User: The target is the energy transducer TonB from Flavobacterium.

Target sequence: MKRILTQSFVLVILIFMSTKSMAQENTSKDEDRPLEMKVDSIEKKPDFPGGINKFYRFVGKNFKVPEKALKYGGKVKLQFIIEKDGTLSDIKAVEDIGYGTGEEAVRVIKLSPKWIPGSNNGLPVRVLYKLPITLTPAM

Starting binder: MPYPVINDKEKKDAFVKFFKKKGIFLIIIEEEEDGTYGIVPPYTDDEEISDEEFEKLYKEFLEEYKKLKQ

In silico complex, binder last:
Amino acid sequence: MKRILTQSFVLVILIFMSTKSMAQENTSKDEDRPLEMKVDSIEKKPDFPGGINKFYRFVGKNFKVPEKALKYGGKVKLQFIIEKDGTLSDIKAVEDIGYGTGEEAVRVIKLSPKWIPGSNNGLPVRVLYKLPITLTPAM
Amino acid sequence: MPYPVINDKEKKDAFVKFFKKKGIFLIIIEEEEDGTYGIVPPYTDDEEISDEEFEKLYKEFLEEYKKLKQ
């Protein structure tokens, strides 16, 4: 009697653990993927504190354009994730003109205050933000 | 004071041309979702343009652009 009850209990645990593990893996694959501003539906888009004009002023105030970039110009494409708590992560230049320009742009974004995160149904979501920056030389 | 947001590529290209003729460096952020162009105020340690000077230049640009569209 004890041996039969013990075997049945172990079998039930193994079945439960197997089904839990499969369900967990199948449902969690895309859970933390950041939403894209253009492609995905975001009810409340993320925003810089004080609005986008404050963001542009923040960039202008902090961005020390390298001398060669002032002369030649070009395009730098930044990308970063606005996290659910408004912090910025995965800040990188995915397109750069060189001269230290992409590195300077990354440095400036790292100085950013927390953003207001995007949200759906009153819940914060992770958002991938793309920031194409064009430098237009005076000469 | 709000900085200009330009809502079409033709106007943005004309704005760039105008400031290039003035010898003024620009930083432009393109907002792909709504097709607008944000103008970053031209700050450098060596050649800063005051908000008042930039506003004057922007108003001058608008007058020149109006003539181009006639």

All structures and binding outcomes here are predictions from modeled complexes, not measurements.

What does the swap I28V do?

Reply: Binder Ile28, in the first strand, pairs backbones with target Thr134 and packs against Thr136. The swap is predicted to be neutral, so the starting design remains the running best. Valine keeps the pairing, and the lost Thr136 contact seems to matter little.

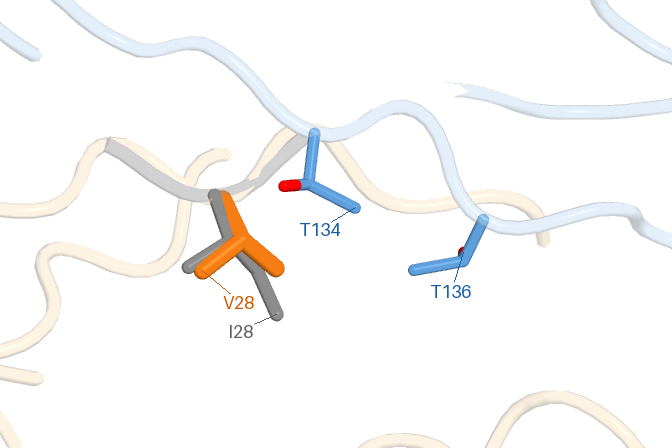
I28V beside target Thr134 and Thr136, with the old side chain gray, the new one orange and target residues blue. Only one of the repeated predictions is pictured each time, with dashes for its possible hydrogen bonds; the text goes by what most predictions agree on, which may be fewer bonds.

User: What about P42K?

Reply: Binder Pro42, in the second strand, has no lasting target contact. The predicted effect is positive, and this becomes the running best. Lysine hydrogen-bonds to the backbone of target Gly60 and Phe63 and rests against Val65. Its long side chain probably reaches carbonyls that proline cannot engage.

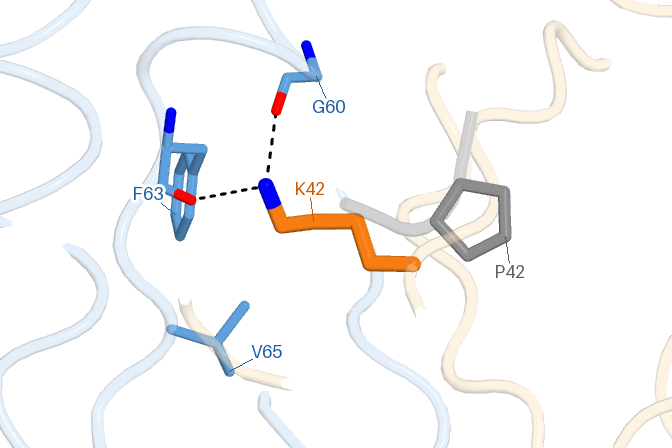
P42K with target Gly60, Phe63 and Val65.

User: And V40F, on the same strand?

Reply: Binder Val40 lies against target Tyr56. The swap is predicted to be severely damaging and is dropped. Phenylalanine meets target Gly60 and Lys61 instead, while the binder's N-terminus loses contacts with target Asn53, Tyr56 and Arg57. The ring is probably too bulky here.

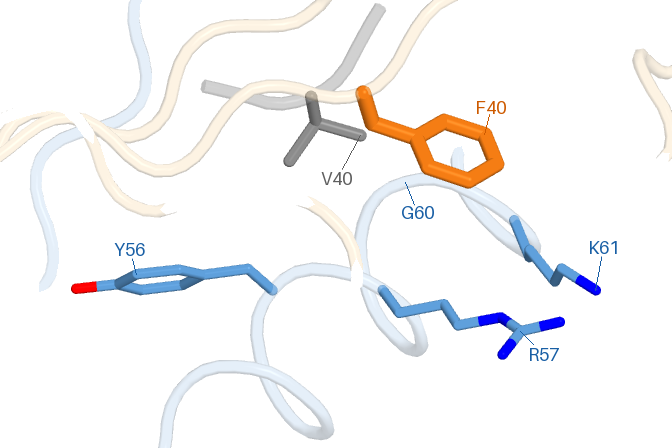
V40F with target Tyr56, Arg57, Gly60 and Lys61.

User: How does E30M fare?

Reply: Binder Glu30, in the first strand, touches target Pro132 and pairs with its backbone. Methionine is predicted to be tolerated, without displacing the running best. The pose shifts, setting it against target Tyr56, Val59, Leu131 and Ile133. This hydrophobic packing may offset the lost Pro132 pairing.

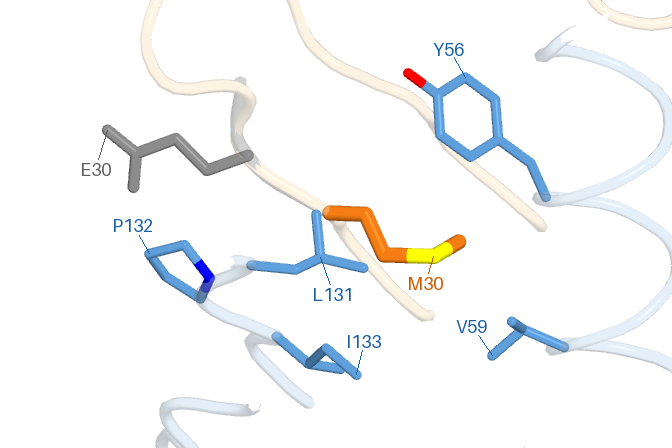
E30M with target Tyr56, Val59, Leu131, Pro132 and Ile133.

User: What does I28V do with Lys42 present?

Reply: Binder Ile28 still pairs with target Thr134 and touches Thr136. The predicted effect is again neutral, so isoleucine stays. Valine preserves the backbone pairing, apparently the more important contact.

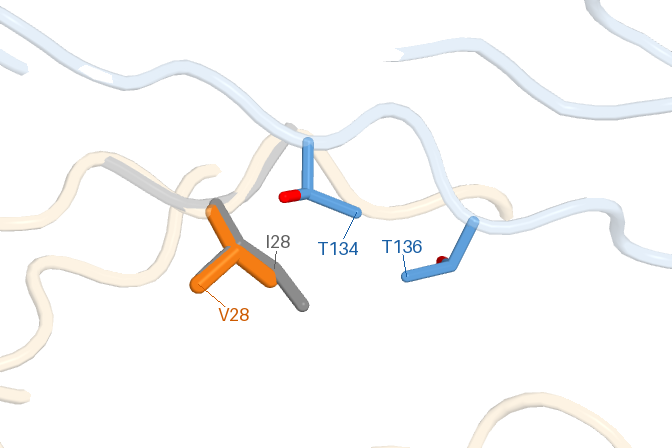
I28V with target Thr134 and Thr136.

User: What about V40I and D45N together?

Reply: Binder Val40 contacts target Tyr56, and binder Asp45, in a loop, contacts target Val65. The pair is predicted to be advantageous and joins the running best. Ile40 reaches target Val59 as well as Tyr56, while Asn45 touches and hydrogen-bonds with target Lys64 and Val65. Fuller hydrophobic packing or the new bonds could be responsible, and this trial cannot separate them.

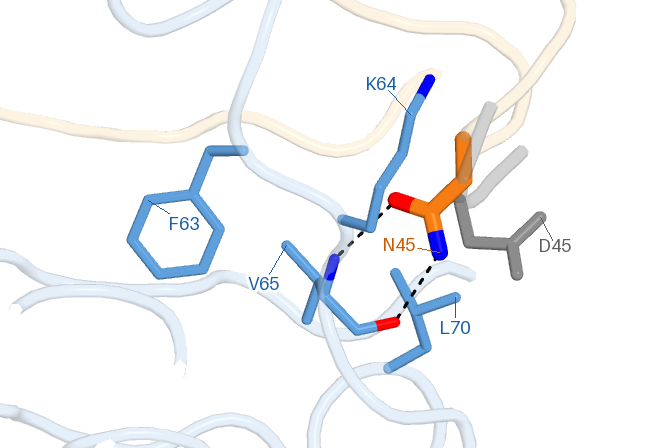
D45N with target Phe63, Lys64, Val65 and Leu70.

User: What happens with M1E?

Reply: Binder Met1, at the N-terminus, hydrogen-bonds through its backbone to target Arg57. The predicted effect is negative, so methionine stays. Glutamate keeps that bond and forms no salt bridge, and the contacts leave the decline unexplained.

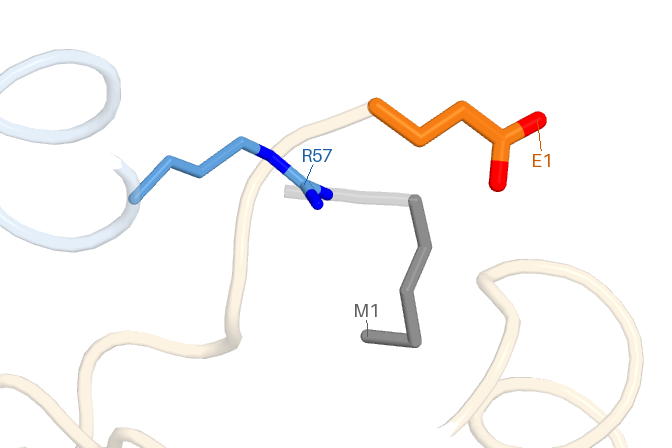
M1E with target Arg57.

User: And Y3F, in the same loop?

Reply: Binder Tyr3 sits against target Tyr56 and Arg57, with its backbone bonded to Asn53. The swap is predicted to be deleterious and is not kept. Phenylalanine retains these contacts, though packing changes along the binder's first strand. Why the hydroxyl would matter is unclear from this trial.

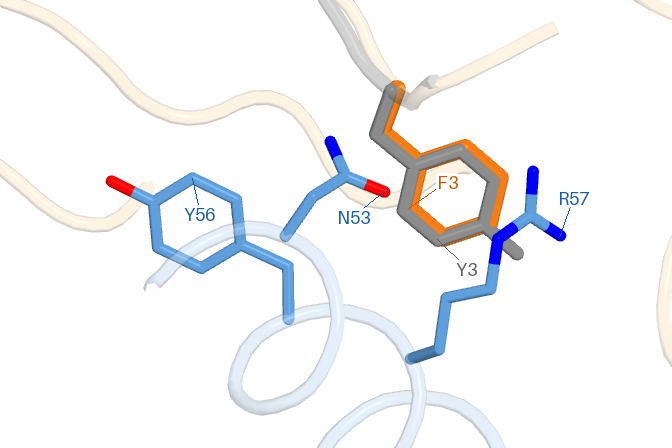
Y3F with target Asn53, Tyr56 and Arg57.

User: How about E33D?

Reply: Binder Glu33, in the loop after the first strand, packs and forms a salt bridge with target Lys45. Aspartate is predicted to be tolerated, leaving the running best unchanged. It keeps the bridge and touches target Met37, so a shorter acid seems sufficient.

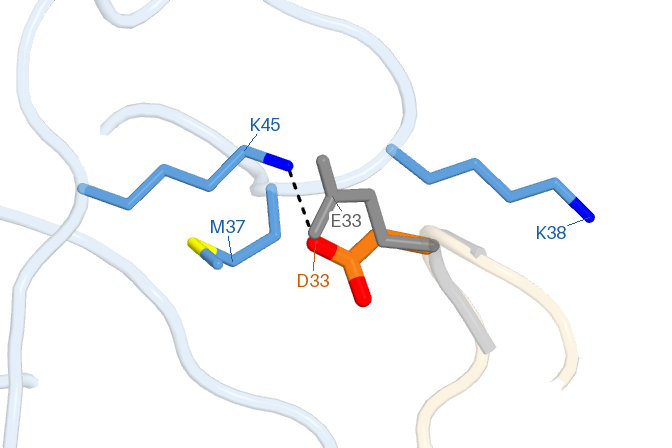
E33D with target Met37, Lys38 and Lys45.

User: What does I40D do?

Reply: Binder Ile40 nestles against target Tyr56 and Val59. The predicted effect is strongly negative, and isoleucine stays. Aspartate forms a salt bridge with target Arg57 and touches Gly60, but the hydrophobic packing goes, as do bonds from the binder's N-terminus. The charge pair probably cannot repay those losses.

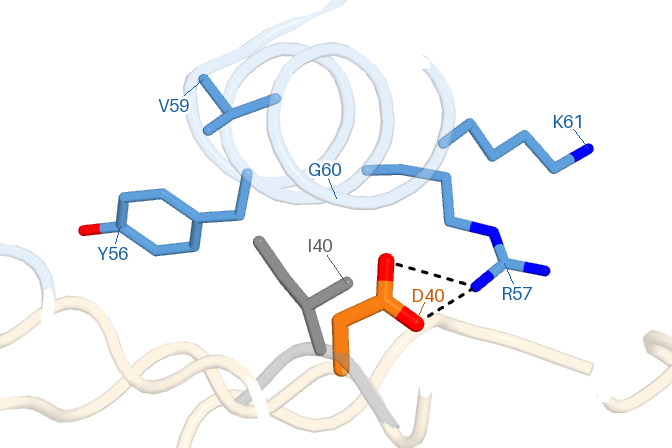
I40D with target Tyr56, Arg57, Val59, Gly60 and Lys61.

User: And E32D?

Reply: Binder Glu32, just past the first strand, leans on target Pro132. The swap is predicted to be damaging and is set aside. Aspartate only grazes target Met37 and Lys130, and binder Glu30 and Glu31 lose polar contacts with target Lys75 and Tyr129, respectively. It may be too short to seat this loop.

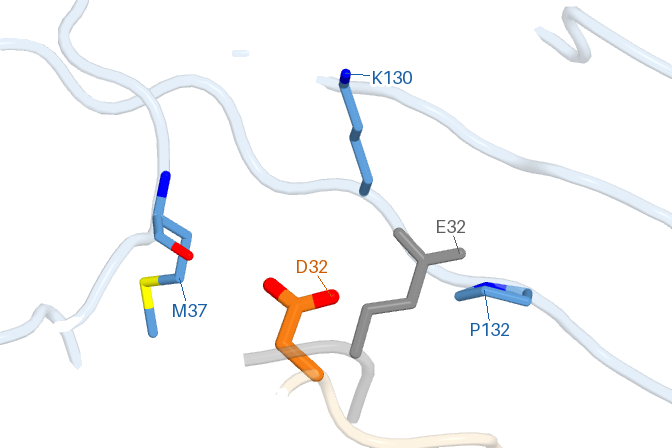
E32D with target Met37, Lys130 and Pro132.

User: What about I28V on the current running best?

Reply: Here binder Ile28 both pairs with and packs against target Thr134. The swap is predicted to be beneficial and is carried forward. Valine keeps only the pairing. Elsewhere, binder Tyr3 gains a hydrogen bond to target Arg57, binder Val5 meets target Tyr56, and binder Lys20 meets target Pro137, while some other packing disappears. Since the swap is neutral in the earlier trials, the benefit may be indirect and depend on the surrounding sequence.

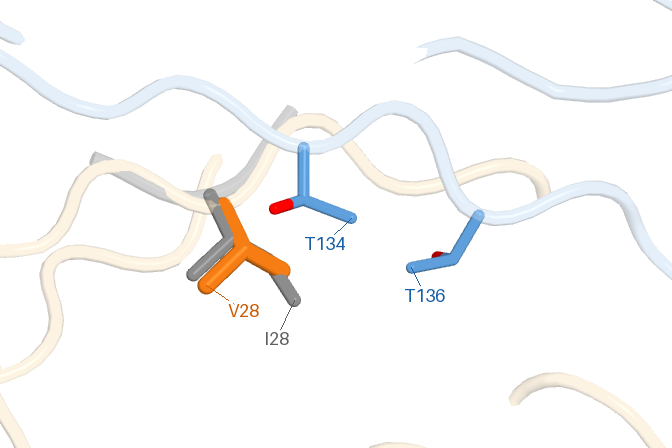
I28V with target Thr134 and Thr136.

User: How do Y3F and I29L fare together?

Reply: Binder Tyr3 contacts target Asn53, Tyr56 and Arg57. Binder Ile29, in the first strand, packs against target Tyr56, Val59 and Leu131. The pair is predicted to be deleterious, and neither is kept. Phe3 loses the Arg57 hydrogen bond, while Leu29 trades Val59 for target Phe55 and Ile133. Y3F is already unfavorable alone, so leucine's share is unknown.

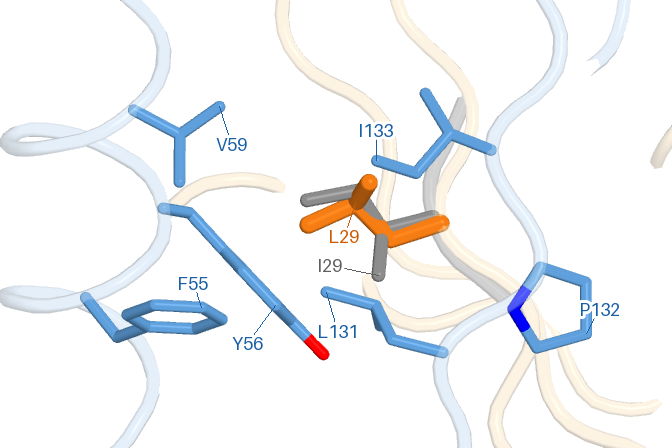
I29L with target Phe55, Tyr56, Val59, Leu131, Pro132 and Ile133.

User: What about Y43W?

Reply: Binder Tyr43, in the second strand, covers target Val65 and Leu70. Tryptophan is predicted to be highly damaging, so tyrosine stays. The larger ring finds no stable target contact, suggesting that it fits this hydrophobic patch poorly.

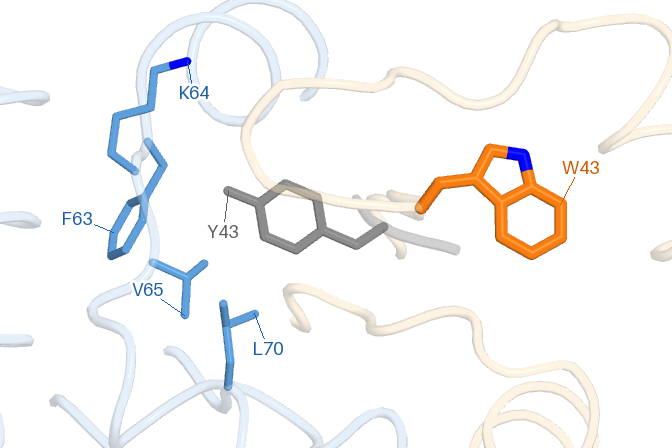
Y43W with target Phe63, Lys64, Val65 and Leu70.

User: And I27E?

Reply: Binder Ile27, in the first strand, fits against target Phe63 and Leu135. The predicted effect is sharply negative, and the swap is discarded. No reliable binding pose emerges, so new contacts cannot be described. Burying a charge among hydrophobic side chains is the likely problem.

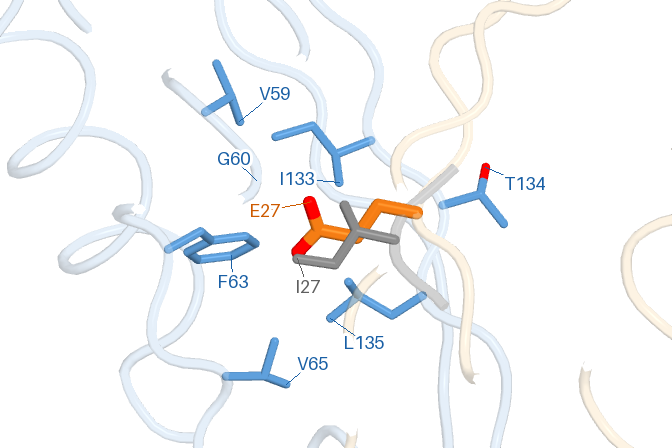
I27E with target Val59, Gly60, Phe63, Val65, Ile133, Thr134 and Leu135.

User: What happens with E32R?

Reply: Binder Glu32 now forms a salt bridge with target Lys77 besides touching Pro132. Arginine is predicted to be strongly deleterious and is not adopted. It loses both contacts and merely brushes target Ile52, Tyr56 and Tyr129. Taken with E32D, this suggests that both glutamate's charge and its reach matter.

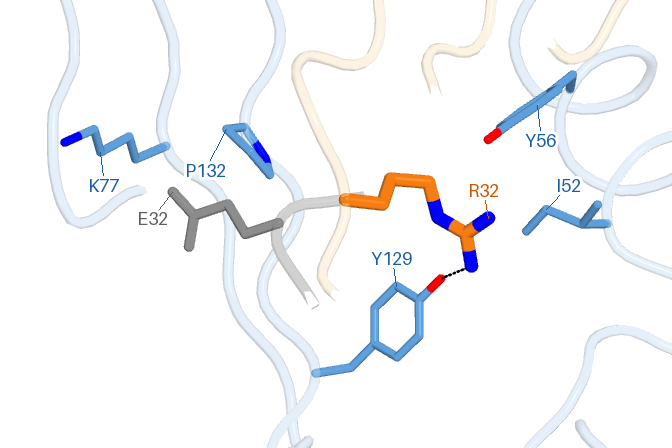
E32R with target Ile52, Tyr56, Lys77, Tyr129 and Pro132.

User: How does L26E fare?

Reply: Binder Leu26, in the first strand, hydrogen-bonds through its backbone to target Thr136. The swap is predicted to be very damaging, so leucine stays. Glutamate keeps that bonding and adds to it, but binder Tyr3, Val5 and Lys20 lose contacts. The local bonds do not explain the result, though leucine may support the binder's own fold.

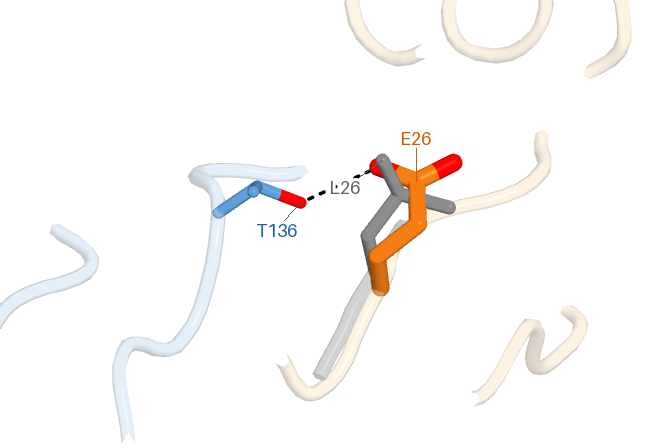
L26E with target Thr136.

User: What about E30W?

Reply: Binder Glu30 still touches and pairs with target Pro132. The predicted effect is strongly negative, and the running best stands. Tryptophan keeps both contacts, but binder Phe25 leaves target Ala69 and binder Tyr43 leaves target Val65. Since flexible methionine is tolerated in a shifted pose, rigid bulk is a likelier cause than lost charge.

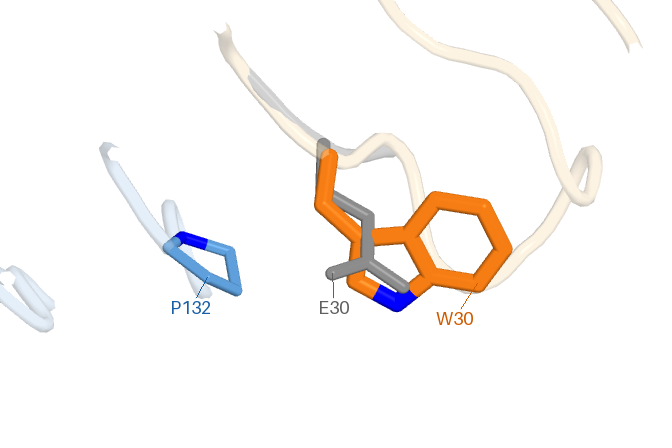
E30W with target Pro132.

User: And E33N?

Reply: Binder Glu33 now touches target Val39. Asparagine is predicted to be deleterious and is dropped. It makes no persistent target contact. Aspartate's earlier tolerance suggests that negative charge helps near target Lys45, although this running best shows no salt bridge there.

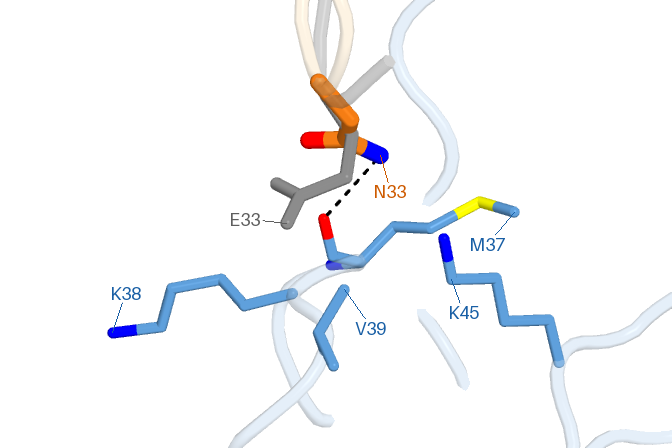
E33N with target Met37, Lys38, Val39 and Lys45.

User: Which design is best overall?

Reply: The one carrying I28V, V40I, P42K and D45N. It is predicted to be far better than the start, with a confidently modeled interface.

Final binder: MPYPVINDKEKKDAFVKFFKKKGIFLIVIEEEEDGTYGIIPKYTNDEEISDEEFEKLYKEFLEEYKKLKQ

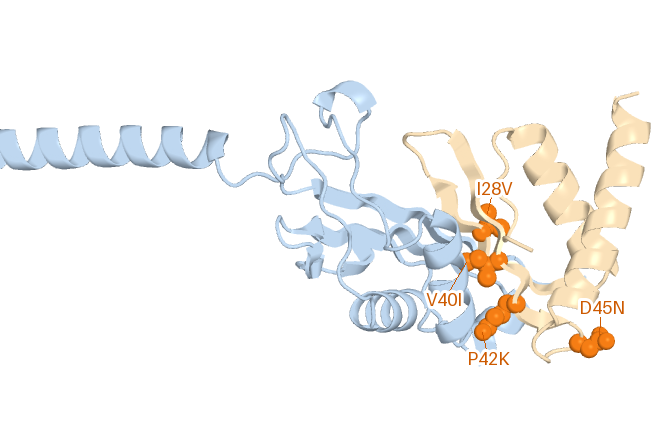
The whole final complex, with the target pale blue, the binder pale orange and side chains that differ from the start as orange spheres.

User: What does this target want from a binder?

Reply: The predictions favor a strand whose backbone, at binder positions 26, 28 and 30, pairs with target Thr136, Thr134 and Pro132. They favor leucine at 26 and, depending on context, valine at 28. Between these, binder Ile27 and Ile29 supply hydrophobic packing against target Phe63, Leu135, Tyr56, Val59 and Leu131.

On the binder's second strand, they favor valine or isoleucine at 40 against target Tyr56, and lysine at 42 to reach the backbone of target Gly60 and Phe63. Binder Tyr43 and Phe25 cover target Val65 and Leu70. Asn45 arrives only alongside Ile40 and has no steady contact in the final model, so its value is uncertain.

At the edges, they favor binder Met1 and Tyr3 beside target Arg57, glutamate at 32 facing target Lys77, and an acid at 33. They disfavor acids at binder positions 1, 26, 27 and 40, shortening or reversing the charge at 32, and oversized rings such as phenylalanine at 40 or tryptophan at 30 or 43.